# Side-chain replacements in a nanobody designed against a RelE/ParE toxin

The target is a type II toxin-antitoxin system RelE/ParE family toxin from Endozoicomonas, or possibly one domain of it.

Target sequence: MIEWSSAALEQLEAHCEFIDNHVEGIASEDVVVEIVDTIASLERFPKMGRRIKNNIYKLTAVSSRYIIHYTIGNTVRIEGIYHYRQNRDRP

Starting nanobody, numbered sequentially along the chain: QVQLVESGGGLVQAGGSLRLSCAASGSINDRYILGWYRQAPGKQREVVATSFRSDLPLYADSVKGRFTISRDNDKNTVDLQMNNLKPEDTADYYCRASRRSGGGGSKNYWGQGTQVTVSS

Co-folded model of the target and the binder:
Amino acid sequence: MIEWSSAALEQLEAHCEFIDNHVEGIASEDVVVEIVDTIASLERFPKMGRRIKNNIYKLTAVSSRYIIHYTIGNTVRIEGIYHYRQNRDRP
Amino acid sequence: QVQLVESGGGLVQAGGSLRLSCAASGSINDRYILGWYRQAPGKQREVVATSFRSDLPLYADSVKGRFTISRDNDKNTVDLQMNNLKPEDTADYYCRASRRSGGGGSKNYWGQGTQVTVSS
Repeated sequence: MIEWSSAALEQLEAHCEFIDNHVEGIASEDVVVEIVDTIASLERFPKMGRRIKNNIYKLTAVSSRYIIHYTIGNTVRIEGIYHYRQNRDRP
Repeated sequence: QVQLVESGGGLVQAGGSLRLSCAASGSINDRYILGWYRQAPGKQREVVATSFRSDLPLYADSVKGRFTISRDNDKNTVDLQMNNLKPEDTADYYCRASRRSGGGGSKNYWGQGTQVTVSS
């Protein structure tokens, strides 16, 4: 089961707004579908991402343009969705 | 241009149910990202549920399994069925619609809100 934090859902919506305002030729819906499909694989393979720290993992999506931060506990919880230019992945 | 009007808020006891409805004045379709947000007193507004299209609803973990977002493109509505309500669900609830603008940018539309109070 995949759970979404409110923060991650808001970040996903903010990414859609950015695409719609600044990127021609791309429907933000198509980006969301690809991100959600990538995340769906975590139900079967929760450790497919790279471990950052403790139970926190990251996984890339959409040709490595998006970075998904997630935690593994009783369920997989999506903690954040970042665009690669946001530099959330410094280490 | 789209106007959004929420309805269905009110006072309910914990464990109860409410159905919020958001009526849009213009045609909405799967190019619209539709969502419900809430804001409790003294807190930041947060997303509750988002319908990226009719078959792609996502829920915040605090409400998953209890709330259901549904859209009806023919009736131009987006509803939020809220079950097993808890006092922490007390907030102003807002409907949002977002669409890619053909003229260089997305259009964001917000309703005025409807109050939900859940008593213990």

Nothing here was measured in a lab: each structure and each outcome comes from computational prediction.

## Round 1: L58P

L58P is predicted to impair binding severely. In the starting design, this CDR2 leucine rests against target W4 and L9, a hydrophobic patch where a strand meets a helix. With proline, the nanobody cannot be placed reliably on the target. Proline has less reach, lacks a backbone NH and restricts the chain, so either lost packing or a distorted CDR2 could be responsible. The starting design remains the incumbent, the best so far.

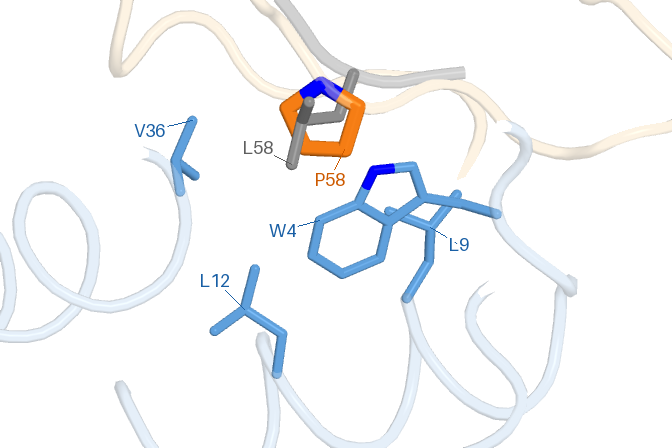
L58P near target W4, L9, L12 and V36, with the old side chain in gray, the new one in orange and target residues in blue. The close-ups each come from a single predicted structure, whose polar contacts are dashed; a bond that most other predictions lack is treated as absent in the text.

## Round 2: D30S + F52I + K107E

D30S + F52I + K107E is expected to reduce affinity sharply, and the incumbent stays. Binder F52, in CDR2, lays its ring across target L9, L12, C16 and V32. By comparison, binder D30 only grazes target E29, and K107 has no lasting partner. The variant yields no dependable complex. Exchanging a broad ring for a shorter, branched side chain is the likeliest cause, although the three replacements cannot be separated.

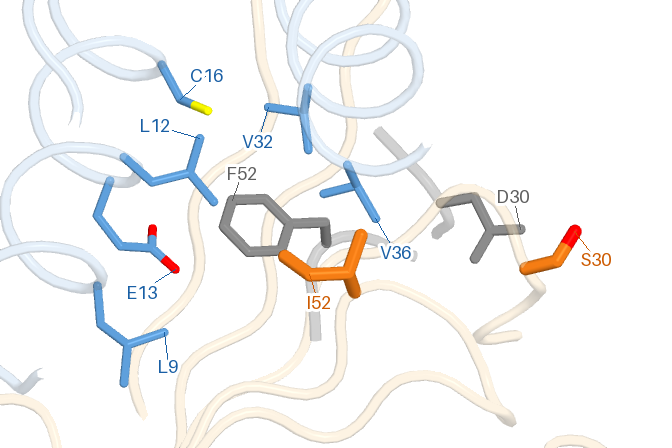
F52I and D30S, with target L9, L12, E13, C16, V32 and V36.

## Round 3: F52M + L58M + Y59G + R96K

F52M + L58M + Y59G + R96K is predicted to be strongly deleterious and is discarded. Flexible methionines take over the hydrophobic positions 52 and 58, while glycine removes a tyrosine at the fringe of target W4 and L9. In CDR3, lysine keeps the charge of R96 but lacks the guanidinium group that forms salt bridges with target E13 and E17. No trustworthy pose emerges, so the blame cannot be assigned.

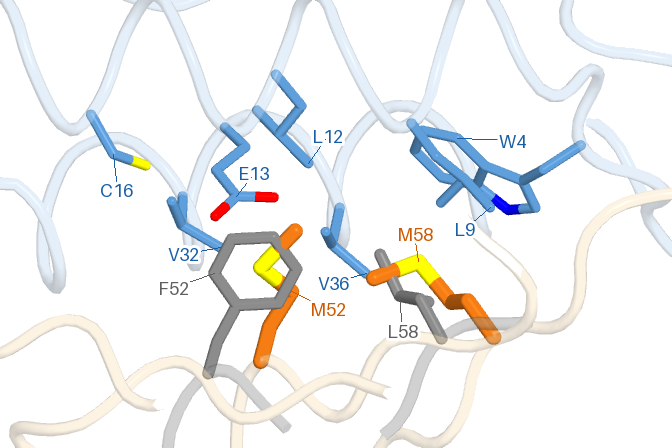
F52M and L58M, with target W4, L9, L12, C16, V32 and V36.

## Round 4: S106V

S106V is expected to enhance affinity. The CDR3 serine lies against target D20 and hydrogen bonds to N21 through both its side chain and its backbone. Valine gives up the hydroxyl, keeps the backbone bond and fits against target E17, D20 and N21. Elsewhere, binder L56 gains contact with target V32.

Even charged and polar residues have methylene groups against which a nonpolar side chain can nestle. Here that wider packing appears to be worth more than an exposed hydrogen bond, for which water competes. The variant becomes the incumbent.

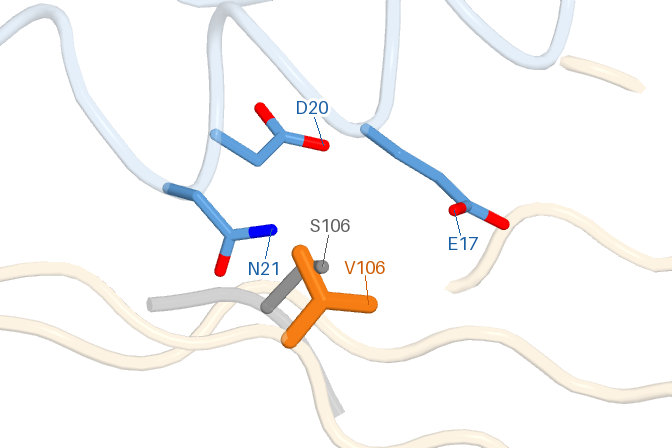
S106V beside target E17, D20 and N21.

## Round 5: S54V

S54V is predicted to impair binding, so the incumbent keeps its serine. Neither side chain makes a persistent target contact at this CDR2 position, and the contacts leave the result unexplained. A beta-branched residue may suit the loop's shape less well.

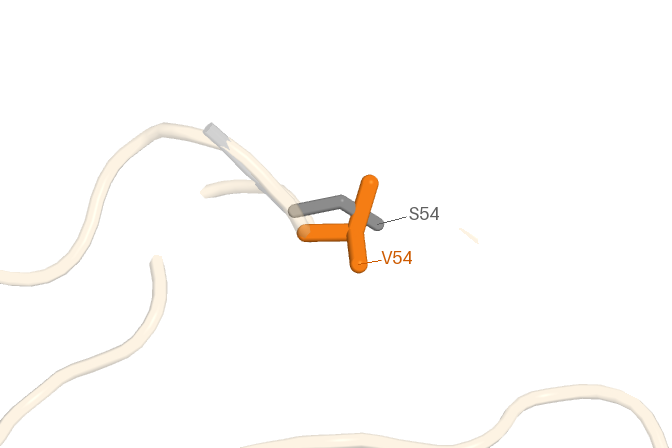
S54V, with no target residue close enough to be drawn.

## Round 6: L56M + L58D + G104P + V106I

For L56M + L58D + G104P + V106I, affinity is expected to fall steeply. In the incumbent, binder L56 touches target V32, and L58 covers target W4, L9 and V36. In CDR3, G104 skims target D20 and N21, next to the surface that V106 occupies. The variant has no reliable placement. Putting a carboxylate into the hydrophobic patch at position 58 is the chief suspect, though a stiffer CDR3 or the other replacements may contribute. None is kept.

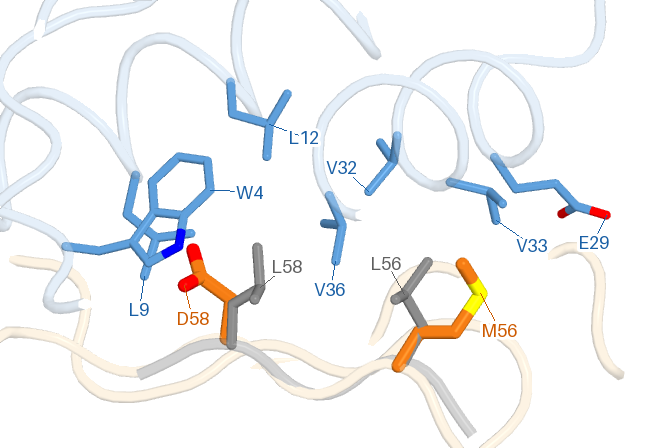
L56M and L58D, with the variant laid onto the earlier design's pose near target W4, L9, V32, V33 and V36.

## Round 7: Y32P

Y32P is predicted to be highly deleterious, leaving the incumbent unchanged. This CDR1 tyrosine has no regular contact with the target, yet the proline variant gives no credible complex. Direct contacts cannot account for that. In this sequence, proline may disturb the backbone next to binder I33, which touches target C16 in the starting design.

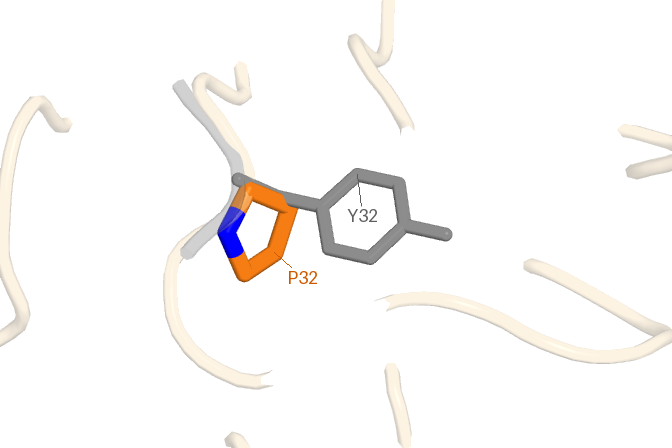
Y32P, with the variant laid onto the earlier design's pose and no target residue close enough to be drawn.

## Round 8: S98Q + R99V + G103N

S98Q + R99V + G103N is predicted to improve binding greatly, and all three are carried forward. None of the original CDR3 residues holds a steady target contact. Afterward, the longer Q98 reaches target E17 and lies against it, while V99 and N103 still have no partner. Binder R96 loses its salt bridge to E17.

Glutamine offers the only new direct contact, but the other two could help by shaping the loop, so the credit belongs to the set. That particular salt bridge appears dispensable in this setting.

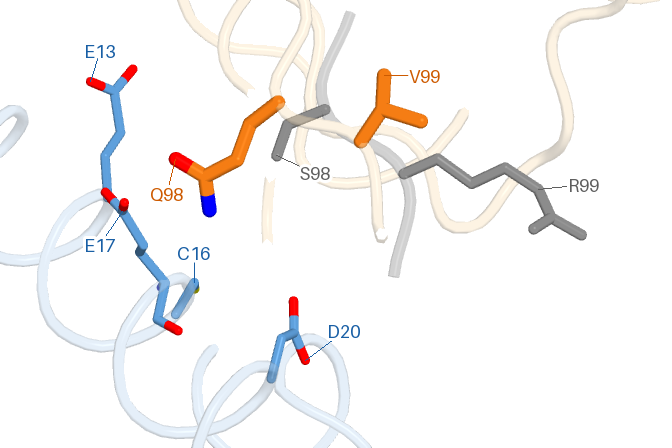
S98Q and R99V, with target E13, C16, E17 and D20.

## Round 9: T50N + F52P + L56F + R100M

T50N + F52P + L56F + R100M is expected to reduce affinity drastically and is set aside. In the incumbent, binder T50 hydrogen bonds to target E13, F52 spans target L9, L12, E13, C16 and V32, and L56 meets target V32 and V33. R100 forms a salt bridge with target D20. The replacements remove the central ring, add bulk nearby and erase that charge pair. With the resulting pose uncertain, any of these could matter.

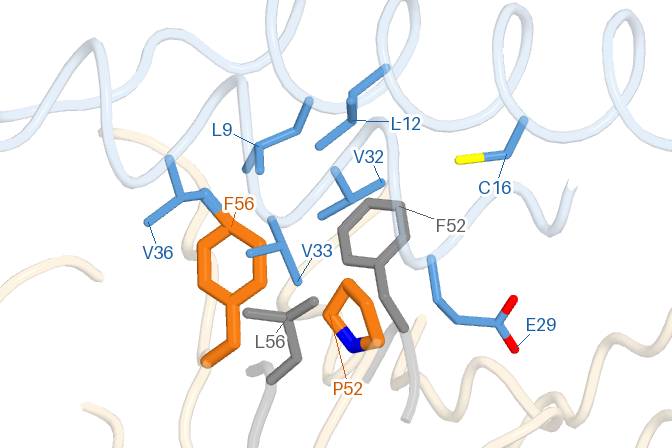
F52P and L56F, with target L9, L12, C16, V32, V33 and V36.

## Round 10: R31K + F52I + V106S

R31K + F52I + V106S is predicted to impair binding heavily, and the incumbent stands. Of the target residues that F52 covers, isoleucine retains only V32. S106 keeps the backbone bond to target N21 and the contact with D20, but loses valine's wider packing. K31, like the arginine, just brushes target E29.

Binder T50 and L56 also lose packing, against target E13 and V32 respectively, while R100 gains a hydrogen bond to the backbone of target I26. The shrunken footprint at position 52 and the reversal of round 4 plausibly both contribute.

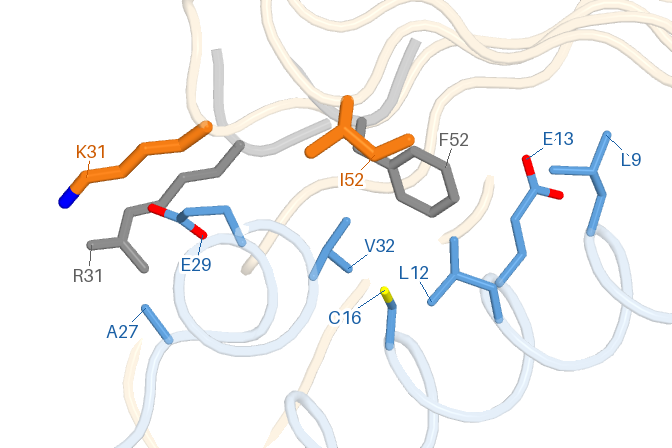
F52I and R31K, with target L9, L12, C16, E29 and V32.

## Round 11: R31K + F52Y + V106G

R31K + F52Y + V106G is expected to reduce affinity substantially and is not adopted. Tyrosine preserves most of the ring's contacts but loses target L9. Glycine leaves only a glancing contact with target N21, and K31 has no stable partner. In the framework, binder V47 loses its backbone hydrogen bonds to target S6 and E10, and A60 leaves S6. The nanobody seems to sit differently, perhaps because of the added hydroxyl, the looser CDR3 or both.

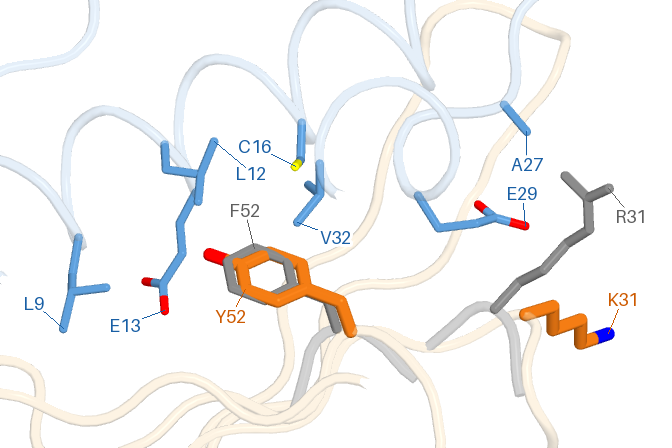
F52Y and R31K, with target L9, L12, C16, E29 and V32.

## Round 12: R31K + F52I + Q98A

R31K + F52I + Q98A is predicted to be markedly deleterious, so the incumbent is retained. Alanine is too short to reproduce Q98's contact with target E17, and position 52 again loses its ring, while position 31 is peripheral. No convincing complex is found. Keeping V106 does not rescue this combination, which strengthens the suspicion against F52I without isolating it.

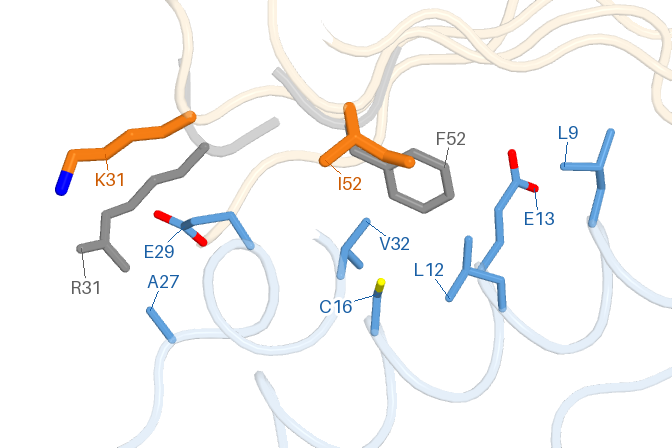
F52I and R31K, shown near target L9, L12, E13, C16, E29 and V32.

## Round 13: R31P

With R31P, affinity is expected to drop considerably. The CDR1 arginine makes only slight contact with target E29, and proline makes none that lasts. The larger changes lie elsewhere: binder F52 loses target L9 and L56 loses target V32, while I33 gains target E13. A constraint in CDR1 may thus shift the hydrophobic contacts of CDR2. The incumbent keeps R31.

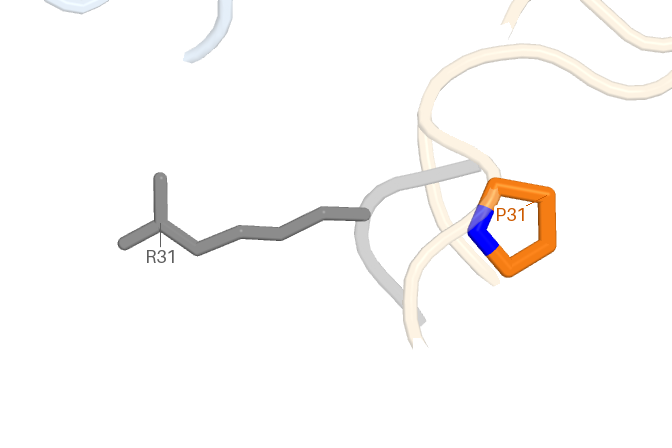
R31P, with the old binder laid onto the new pose and no target residue close enough to be drawn.

## Round 14: Q98Y

Q98Y is predicted to impair binding, and glutamine stays. Where Q98 lies against target E17, tyrosine touches both C16 and E17 and hydrogen bonds to the C16 backbone and to D20. Binder R96 also regains its salt bridge to target E17, but V106 loses contact with that residue.

The contacts look richer and do not readily explain the outcome. The large ring may crowd the neighboring CDR3 residues, a reminder that extra contacts need not mean a better fit.

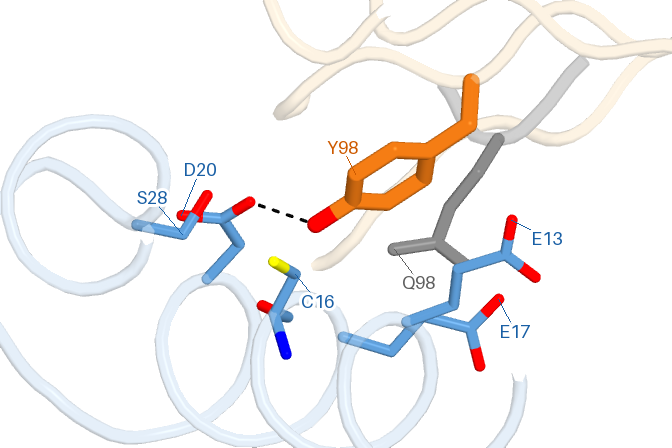
Q98Y among target E13, C16, E17, D20 and S28.

## Round 15: R31Q + I33L + T50S + L58M

R31Q + I33L + T50S + L58M is predicted to be severely deleterious and is dropped. Besides neutralizing the peripheral R31, it reshapes binder I33 against target C16, trims a methyl group from T50 against target E13, and alters L58 against target W4, L9 and V36. The variant cannot be positioned with confidence. Conservative replacements may add up across an interface, or one of these may dominate.

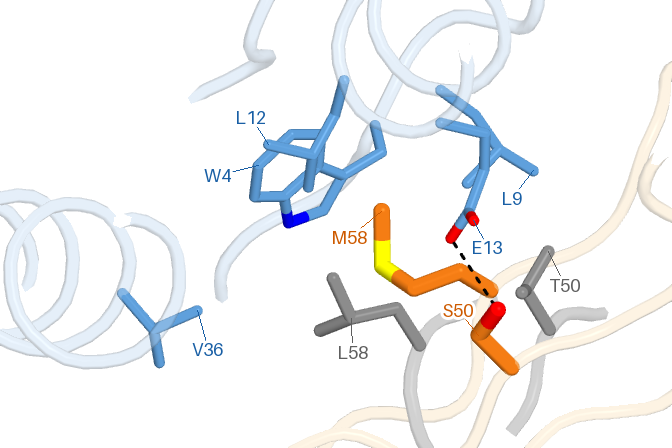
L58M and T50S, with target W4, L9, L12, E13 and V36.

## Round 16: T50N

T50N is expected to reduce affinity by a wide margin, so the incumbent holds. Like threonine, asparagine both touches target E13 and hydrogen bonds to it. However, binder F52 loses target L9, and A60 loses target S6. Preserving the hydrogen bond is apparently not enough: threonine's compact, branched shape probably lets the surrounding residues settle against the helix.

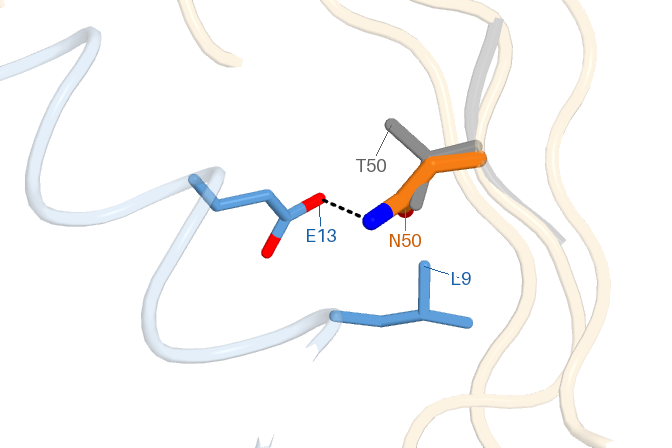
T50N beside target L9 and E13.

## Round 17: Y32P + R53K + G105P + N108I

Y32P + R53K + G105P + N108I is predicted to be beneficial and becomes the incumbent. Binder R53 only skirts target E29, D30 and V33. K53 instead forms a salt bridge with target D20, hydrogen bonds to S28, and meets E29 through packing and a backbone hydrogen bond. Binder S54 now hydrogen bonds to E29 too, and T50 gains target L9. In CDR3, I108 lies against target E17, which asparagine scarcely reached.

In exchange, binder L56, L58 and R100 lose packing against target V32, V36 and D20, respectively. P32 has no steady contact, and P105 remains at the edge of target N21.

The new polar network and the packing at 108 are plausible sources of the gain, but neither is isolated. Y32P, predicted to be deleterious alone in round 7, is accommodated in this different background, which does not show that it helps.

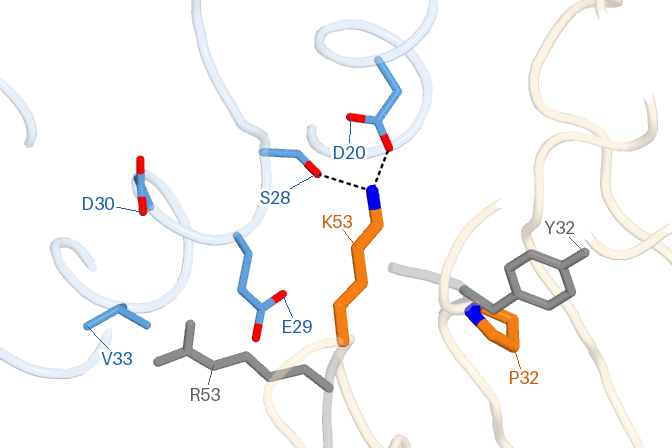
R53K and Y32P, with target D20, S28, E29, D30 and V33.

## Round 18: T50K

T50K is predicted to impair binding profoundly and is not kept. Binder T50 fits against target L9 and E13 and hydrogen bonds to the latter. Although lysine complements the glutamate's charge, the variant has no reliable pose. As with asparagine, the likely difficulty is a larger side chain in a space suited to threonine.

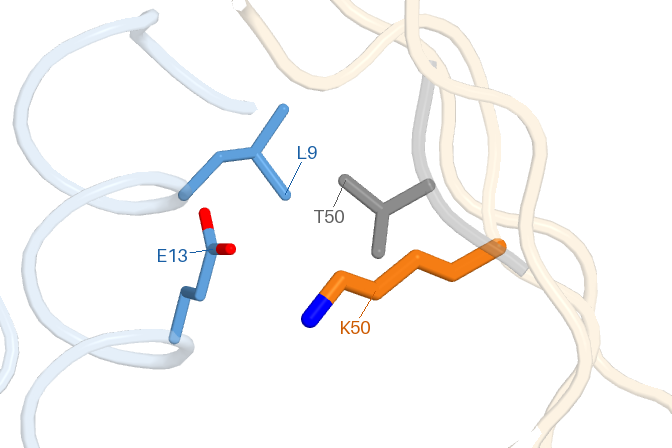
T50K beside target L9 and E13.

## The final design and what the target favors

The best design is that of round 17, carrying Y32P + R53K + S98Q + R99V + G103N + G105P + S106V + N108I. Its interface is modeled with confidence, and it is expected to bind far better than the starting nanobody.

Final sequence: QVQLVESGGGLVQAGGSLRLSCAASGSINDRPILGWYRQAPGKQREVVATSFKSDLPLYADSVKGRFTISRDNDKNTVDLQMNNLKPEDTADYYCRAQVRSGNGPVKIYWGQGTQVTVSS

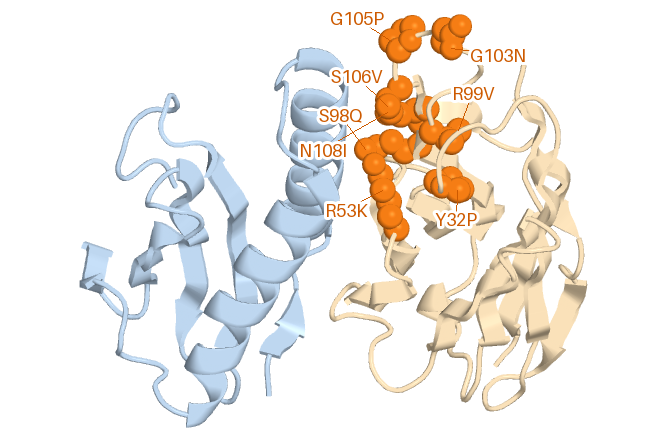
The whole final complex, with the target in pale blue, the binder in pale orange and side chains that differ from the start as orange spheres.

The predictions favor a hydrophobic center: binder F52 over target L9, L12, C16 and V32, flanked by L58 against W4 and L9, L56 against V36, and I33 against C16. Every variant that alters F52 or L58 fares much worse, although only L58P is tested alone. Beside them, position 50 favors a compact threonine, which joins binder Y37 and R96 in polar contacts with target E13.

The framework contributes too. Binder V47 makes backbone hydrogen bonds to target S6 and E10, D61 pairs with the W4 backbone and the charge of R77, and K64 bonds to the I2 backbone. These positions are never varied, so their side-chain preferences are unknown.

Along target E17, D20 and N21, the predictions favor moderately sized side chains that pack against the polar surface. Valine at binder position 106 has the clearest support, glutamine is preferred to tyrosine at 98, and isoleucine at 108 is supported only in combination. The same caveat applies to K53, which links target D20, S28 and E29 alongside a small, polar S54.

The predictions argue against larger side chains at binder position 50, valine at 54, proline at 31 or 58, and, less directly, any loss of the phenylalanine at 52. Proline at 32 appears to depend on the sequence around it.